# Side-chain replacements in a minibinder against a GntR family regulator

A phenylalanine on a short helix, just ahead of a loop rich in proline and leucine, marked the binding site on the target, a GntR family transcriptional regulator from Mycobacteroides abscessus. The binder was a 72-residue miniprotein. All structures and binding effects described here were computed, and none was measured.

Target sequence: MRIRRHAAVADGIAEQIRTGALPAGTRLPTHRALAARHGIAVATASRVYRDLTASGLVVGAPRRGTLVRGLRGFARLAPPRLSAGPRPRARCV

Starting binder sequence: SEAEIRRKILRLFRWLRRELRRQGRPTPGSKRDSPAYTFFFLGLNYFVRRQLPEVSAAEIDRLVAAIIAENA

Modelled complex:
Amino acid sequence: MRIRRHAAVADGIAEQIRTGALPAGTRLPTHRALAARHGIAVATASRVYRDLTASGLVVGAPRRGTLVRGLRGFARLAPPRLSAGPRPRARCV
Amino acid sequence: SEAEIRRKILRLFRWLRRELRRQGRPTPGSKRDSPAYTFFFLGLNYFVRRQLPEVSAAEIDRLVAAIIAENA
């Protein structure tokens, strides 16, 4: 199985986000700086950030670059309620 | 009990997976360090912590990871 270079870099960043090493609001390097840091082409670095954006982990902000996304986006969702314990059976009395 | 907690987490897992698929977002495969896994892990953790505040953070982390691994 071939491991693609962009996937390995993206996985590393995702792990840092999961562990809290890159907290919400952290500004990630520019595409060129990421490319230089990892010894990859700028186009490959752009693909890394595209994948992270598509997953929902980061967001591009005008003039601020790429930022680690916070959890507030989840607050807009309405999960099912994990309601109380078992309901009694209906009984005709 | 841990069985009841796992059932509740599984219910949230199925709901969140369905919701992300509805939005056209990737959902986790078997790869634990992928961006899709990480986003889903953080989201499921977020909802479990809010709805099961009596369960410790360490137990939630362990159980969320287990549920994703078993059902992804």

Each candidate was made from the current lead, the best binder up to that point, and compared with it.

## 1. Thr38→Leu

Thr38, in the binder's second helix, rested against target Ala14, Arg18 and Leu57. With leucine there, the candidate was predicted to fall far short of the starting design and was dropped. It had no reliable modelled pose, possibly because leucine was too large for the space.

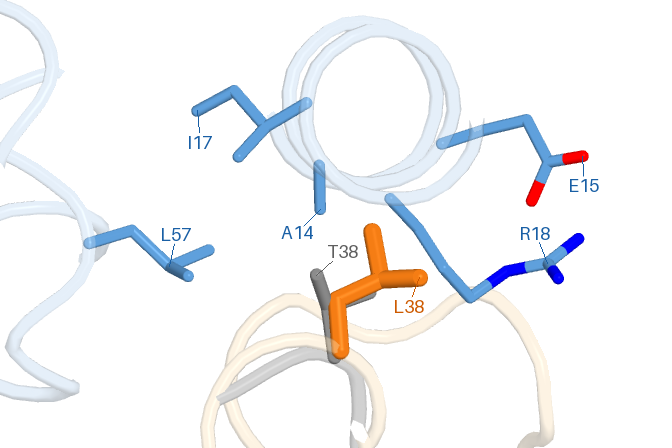
Thr38→Leu overlaid on the earlier pose, with the old side chain in gray, the new in orange, and target residues including Ala14, Arg18 and Leu57 in blue. The close-ups each come from a single predicted structure, whose polar contacts are dashed; the discussion ignores those that don't recur across predictions.

## 2. Phe39→Asp

Next along the helix, binder Phe39 lay against target Ser55, Gly56, Leu57 and Phe74. Of the current lead and the aspartate candidate, the lead was by far the better predicted binder. The candidate could not be placed with confidence, probably because a short, charged side chain suited this largely nonpolar patch poorly.

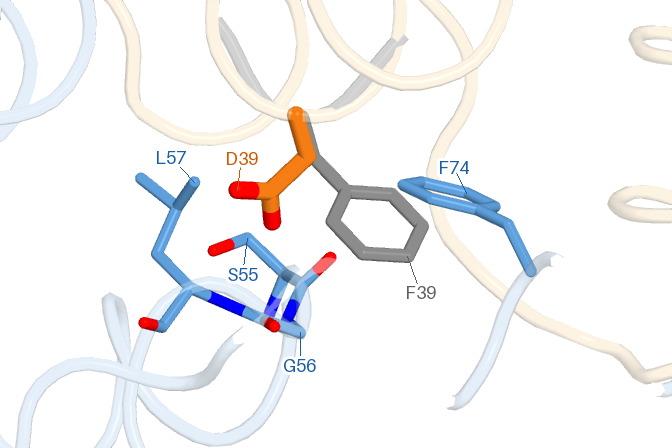
Phe39→Asp overlaid on the earlier pose, with target Ser55, Gly56, Leu57 and Phe74.

## 3. Asp33→Gly

Asp33, in a binder loop, sat against target Asp11. Glycine was expected to leave the binder better able to bind, and this candidate became the lead. Gly33 only grazed target Asp11, Ala14 and Glu15. Removing a negative charge near two acidic residues probably eased repulsion, although added loop flexibility may also have helped.

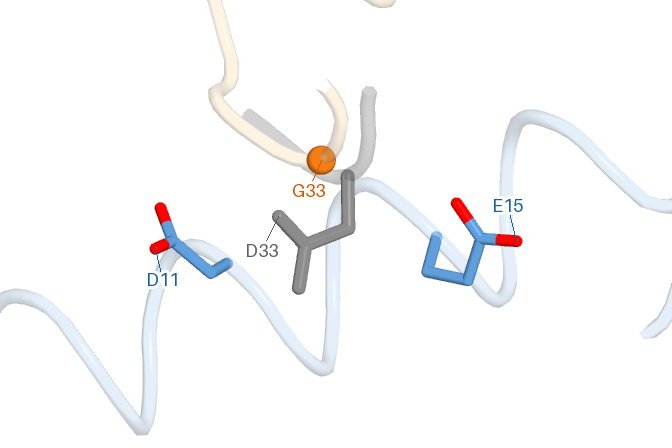
Asp33→Gly beside target Asp11 and Glu15.

## 4. Glu4→Asp

Glu4, early in the binder's first helix, made no lasting contact with the target. Shortening it to aspartate seemed to do nothing for predicted binding, and the lead stood. Asp4 likewise found no partner.

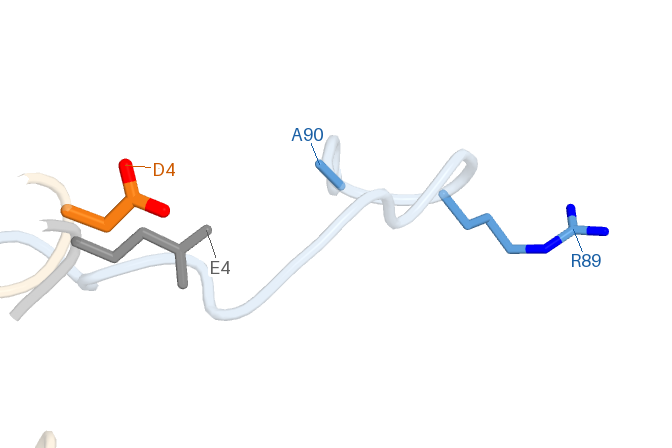
Glu4→Asp with target Arg89 and Ala90.

## 5. Glu4→Gln

The same unengaged binder glutamate was next replaced with neutral glutamine. The candidate was computed to bind about as tightly as the current lead and was not adopted. Gln4 also stayed free of the target, suggesting that neither length nor charge mattered much here.

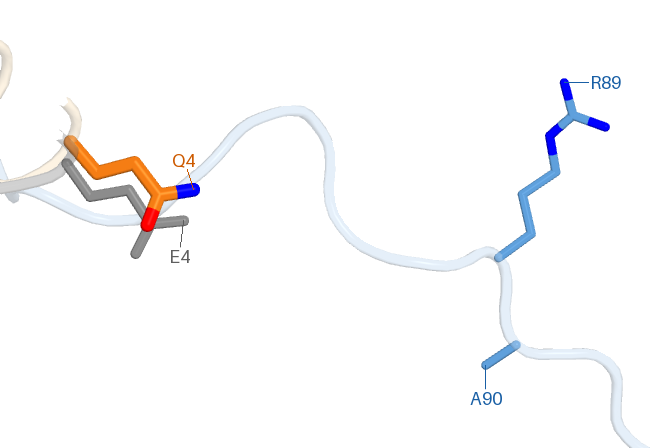
Glu4→Gln with target Arg89 and Ala90.

## 6. Arg25→Asn and Phe47→Val

Binder loop residue Arg25 lay near the similarly charged target Arg69, while Phe47, in the binder's second helix, touched target Phe74, Leu77 and Pro79. After their replacement with asparagine and valine, respectively, predicted affinity fell sharply, and neither was kept.

Asn25 had no stable partner, Val47 reached only target Pro79, and binder Leu42 gained contact with target Arg18. Loss of the aromatic ring was a plausible cause, but this candidate could not separate the two replacements.

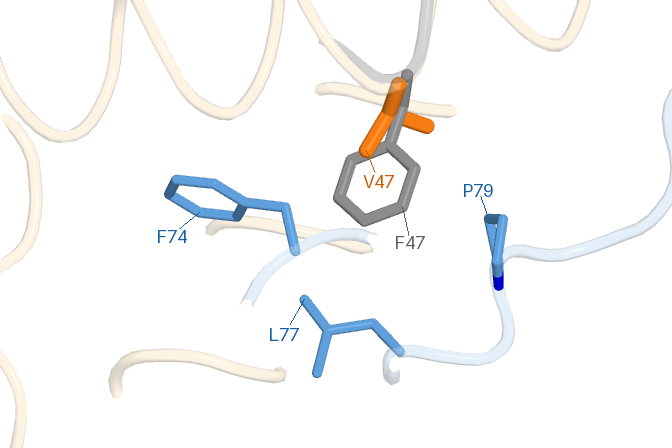
Phe47→Val against target Phe74, Leu77 and Pro79.

## 7. Gly43→Ala

Gly43, in the binder's second helix, just brushed target Phe74. The alanine candidate was predicted to underperform the current lead and was set aside. Its methyl group did pack against Phe74, so the contacts alone did not explain the loss; it may have crowded a close fit.

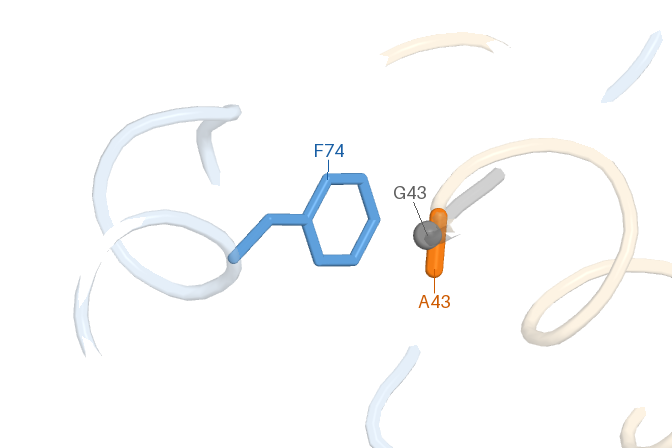
Gly43→Ala beside target Phe74.

## 8. Phe41→Asp and Val55→Leu

Phe41, in the binder's second helix, leaned on target Arg18, whereas binder loop residue Val55 had no regular target contact. Between the current lead and the candidate with Asp41 and Leu55, the candidate was the better predicted binder, and both replacements were carried forward.

Asp41 touched Arg18 only lightly, and Leu55 remained unengaged. Elsewhere, binder Arg25 gained hydrogen bonds to the backbone of target Thr53 and Ala54, while binder Pro35 lost contact with target Ala14. Attraction between aspartate and arginine may have contributed, but neither replacement was tested alone.

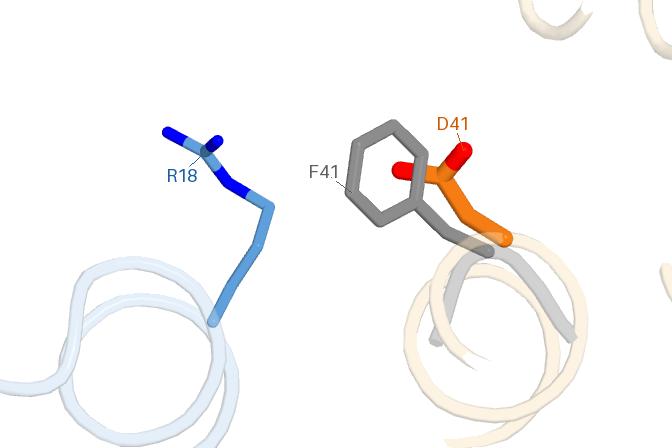
Phe41→Asp beside target Arg18.

## 9. Trp15→Leu

Trp15, in the binder's first helix, spanned target Leu77, Ala78, Pro79 and Pro80. Leucine was expected to leave the binder much less able to bind, so tryptophan stayed.

Leu15 reached only Pro80. Binder Arg11 lost its packing on target Pro80, binder Arg25 lost its hydrogen bonds to the target backbone, and binder Arg32 approached the positive charge of target Arg18. Flat aromatic rings stack well on prolines, and leucine was probably too small to cover this loop.

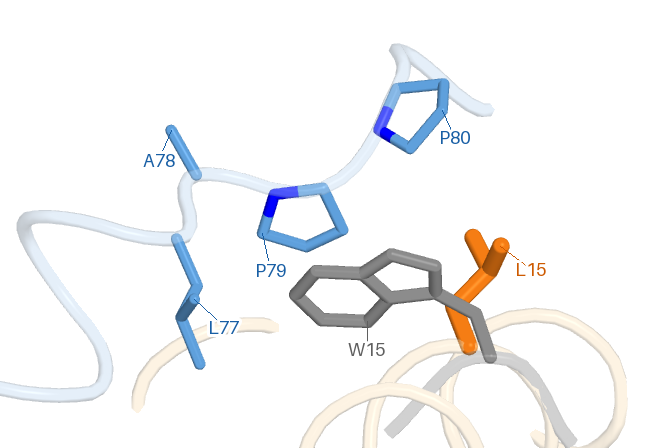
Trp15→Leu along target Leu77, Ala78, Pro79 and Pro80.

## 10. Phe47→Met

Binder Phe47, which bridged target Phe74, Leu77 and Pro79, was now replaced on its own. Methionine appeared to hurt predicted binding badly and was rejected.

Met47 retained only Pro79. Binder Glu19 lost target Leu77, binder Leu42 met target Phe74, and binder Arg25 exchanged its backbone hydrogen bond with target Thr53 for one with Ser55. Hydrophobicity alone seemed insufficient without the breadth and rigidity of the ring.

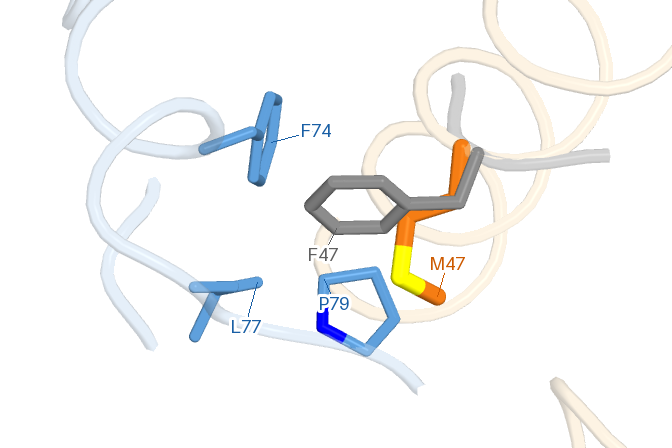
Phe47→Met against target Phe74, Leu77 and Pro79.

## 11. Leu12→Val

Leu12, in the binder's first helix, contacted target Pro80 and Leu82. After replacement with valine, the binder showed a loss in computed affinity, and the lead was unchanged. Val12 held Leu82 but not Pro80, probably for lack of reach.

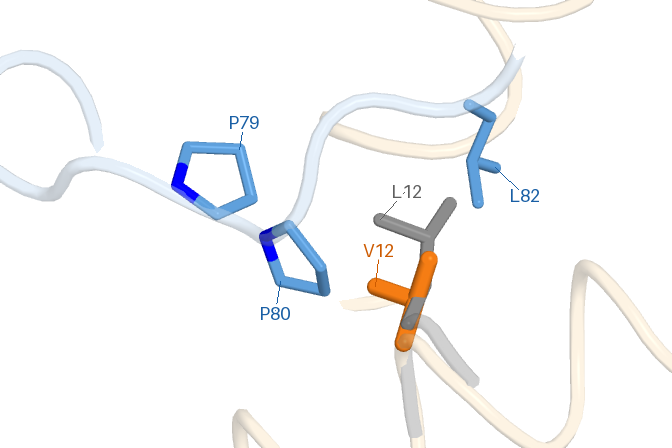
Leu12→Val near target Pro79, Pro80 and Leu82.

## 12. Leu42→Phe and Phe47→Tyr

In the binder's second helix, Leu42 lay against target Arg18, and Phe47 against target Phe74, Leu77 and Pro79. With both enlarged, to Phe42 and Tyr47, the candidate was predicted to perform far below the current lead and was discarded. No dependable pose emerged. Either the new ring or the added hydroxyl could have disrupted the fit.

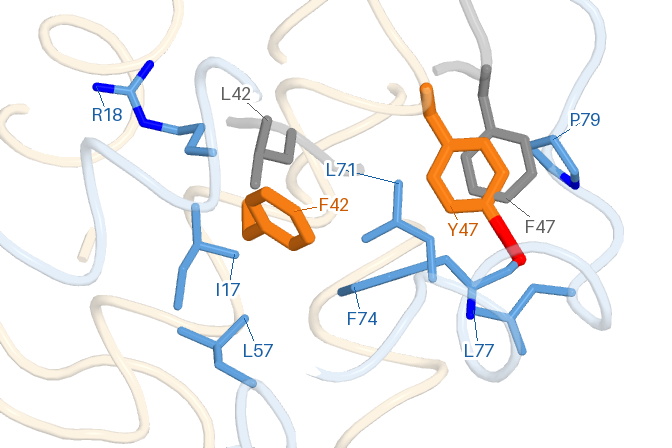
Leu42→Phe and Phe47→Tyr with target residues including Arg18, Phe74, Leu77 and Pro79.

## 13. Glu19→Ile

Glu19, in the binder's first helix, rested on target Leu77. Of the current lead and the isoleucine candidate, the lead remained the better modelled binder.

Ile19 made no persistent target contact. Binder Arg25 lost its hydrogen bond to target Thr53, although binder Leu42 gained target Phe74. Glutamate's longer, unbranched side chain may have reached Leu77 where the more hydrophobic isoleucine could not.

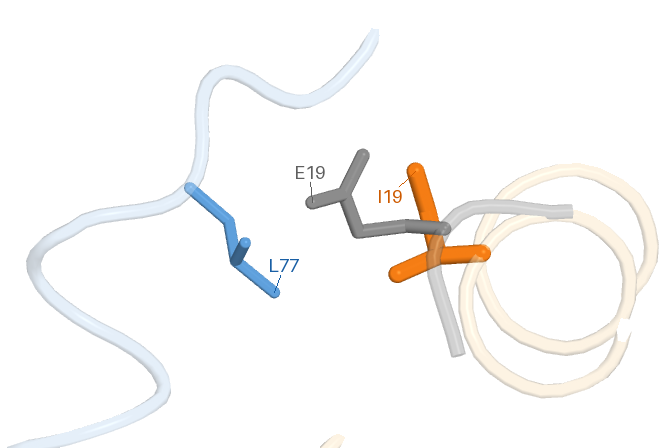
Glu19→Ile near target Leu77.

## 14. Arg25→Leu

Binder Arg25 hydrogen-bonded to the backbone of target Thr53 and Ala54 and lay against Gly56, close to the target's positive Arg69. Leucine was expected to leave the binder less able to bind and was not retained. Leu25 merely skimmed Ala54 and Gly56. The lost hydrogen bonds apparently outweighed any relief from charge repulsion.

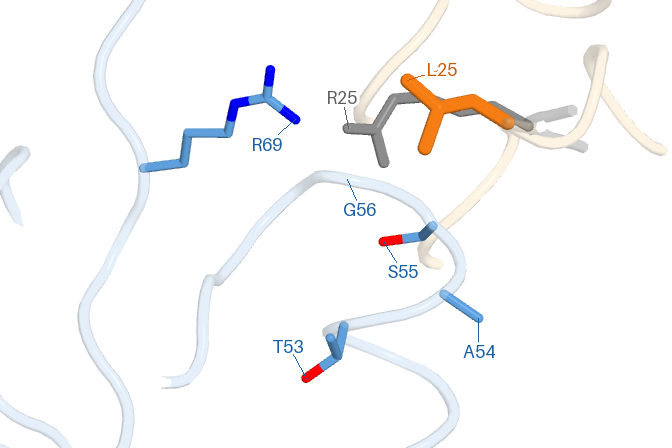
Arg25→Leu with target Thr53, Ala54, Gly56 and Arg69.

## 15. Phe39→Tyr

Binder Phe39 still covered target Ser55, Gly56, Leu57 and Phe74. The change to tyrosine seemed to help predicted binding, and the candidate became the lead. Tyr39 preserved that packing and added a hydrogen bond to target Arg69. Its hydroxyl probably supplied the gain by reaching a polar partner at the edge of the patch.

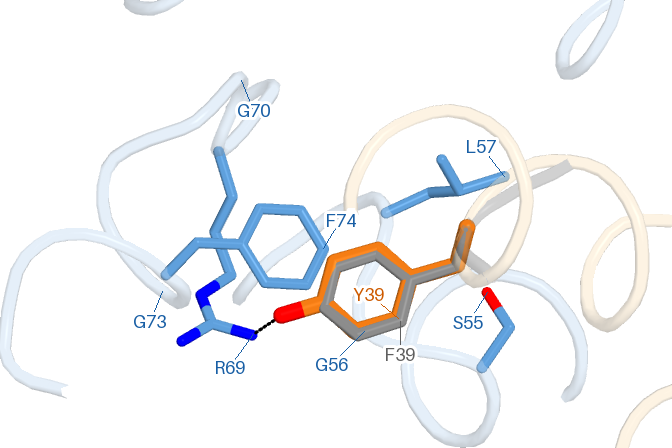
Phe39→Tyr among target Ser55, Gly56, Leu57, Arg69 and Phe74.

## 16. Tyr39→Met

The binder's new Tyr39, with its packing and its bond to target Arg69, was replaced with methionine. This candidate was computed to bind far less tightly than the current lead, so tyrosine was kept.

Met39 touched the same patch without bonding to Arg69, and binder Arg25 lost its hydrogen bond to target Thr53 and its contact with Gly56. Both the ring and the hydroxyl probably mattered, perhaps partly by steadying neighboring contacts.

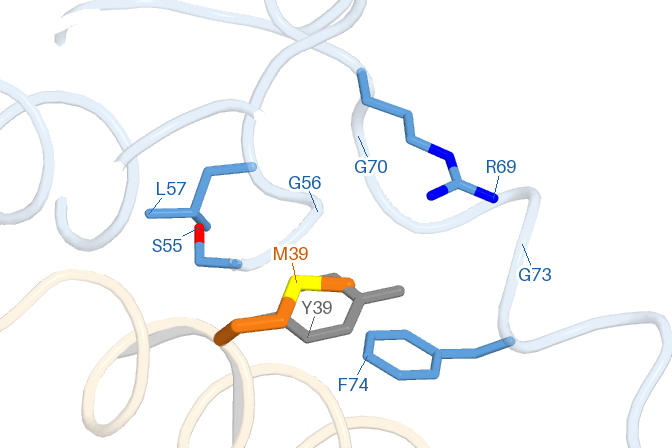
Tyr39→Met among target Ser55, Gly56, Leu57, Arg69 and Phe74.

## 17. Leu52→Tyr

Binder loop residue Leu52 made only glancing contact with target Leu82. After replacement with tyrosine, predicted affinity was about level with that of the current lead, which was retained. Tyr52 was equally peripheral, and binder Gln51 lost its hydrogen bond to the Leu82 backbone at no evident net cost.

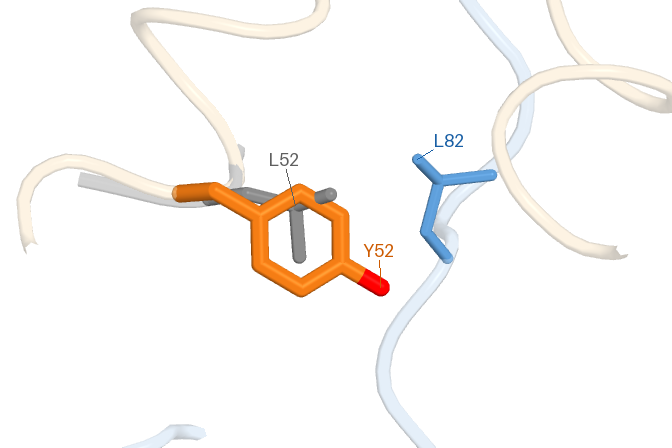
Leu52→Tyr beside target Leu82.

## 18. Leu12→Glu

Binder Leu12, seated against target Pro80 and Leu82, was replaced with glutamate. The candidate was predicted to underperform the current lead by a wide margin and was dropped. Its position on the target was uncertain. Burying a charge against nonpolar residues was probably costly.

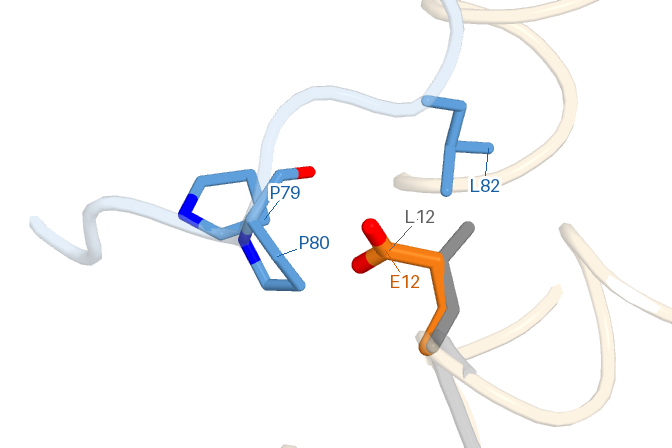
Leu12→Glu overlaid on the earlier pose, with target Pro79, Pro80 and Leu82.

## 19. Ala36→Ser

Ala36, in the binder's second helix, scarcely reached target Ser55. Neither the current lead nor the serine candidate was the clearly better predicted binder, and alanine stayed. Ser36 made the same faint contact, its hydroxyl apparently finding no partner on the target.

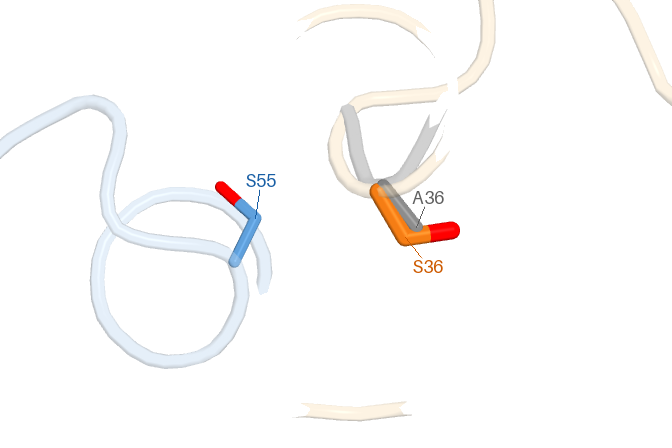
Ala36→Ser beside target Ser55.

## The final design and the target's preferences

The best design overall was candidate 15, which carried Asp33→Gly, Phe39→Tyr, Phe41→Asp and Val55→Leu. It was predicted to bind far better than the starting design, and its interface was modelled with confidence.

Final binder sequence: SEAEIRRKILRLFRWLRRELRRQGRPTPGSKRGSPAYTYFDLGLNYFVRRQLPELSAAEIDRLVAAIIAENA

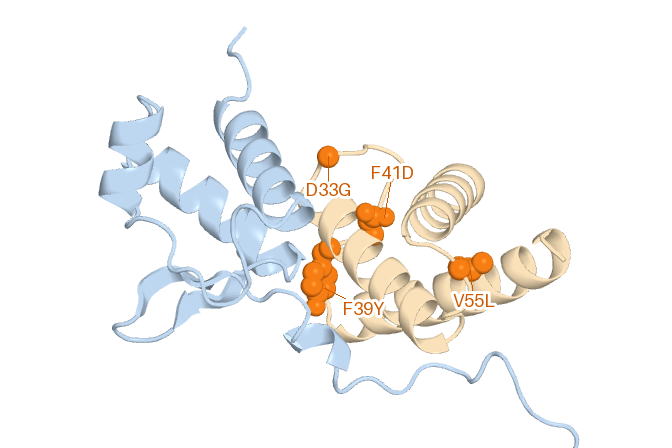
The final complex, with the target in pale blue, the binder in pale orange and the side chains that differ from the start as orange spheres.

The predictions favored broad rings and well-fitted nonpolar side chains along the target stretch from Phe74 to Leu82: tryptophan at binder position 15, phenylalanine at 47 and leucine at 12. At binder position 39 they favored tyrosine, which combined packing on target Leu57 and Phe74 with a hydrogen bond to Arg69. Binder Arg11, Tyr46 and Gln51 also lined the interface but were never varied.

Around this core, the preferred binder had Arg25 bonding to the target backbone, Glu19 reaching target Leu77, and small residues at Thr38 and Gly43. Glycine was preferred to aspartate at binder position 33, near target Asp11, while binder Asp41 and Leu55 were supported only as a pair. The replacements tried at binder positions 4, 36 and 52 made little difference.

The predictions argued against giving the binder a negative charge at position 12 or 39, removing its rings at 15, 39 or 47, shortening position 12, or adding bulk at 38 or 43. They also disfavored trading its long, charged side chains at 19 and 25 for shorter hydrophobic ones.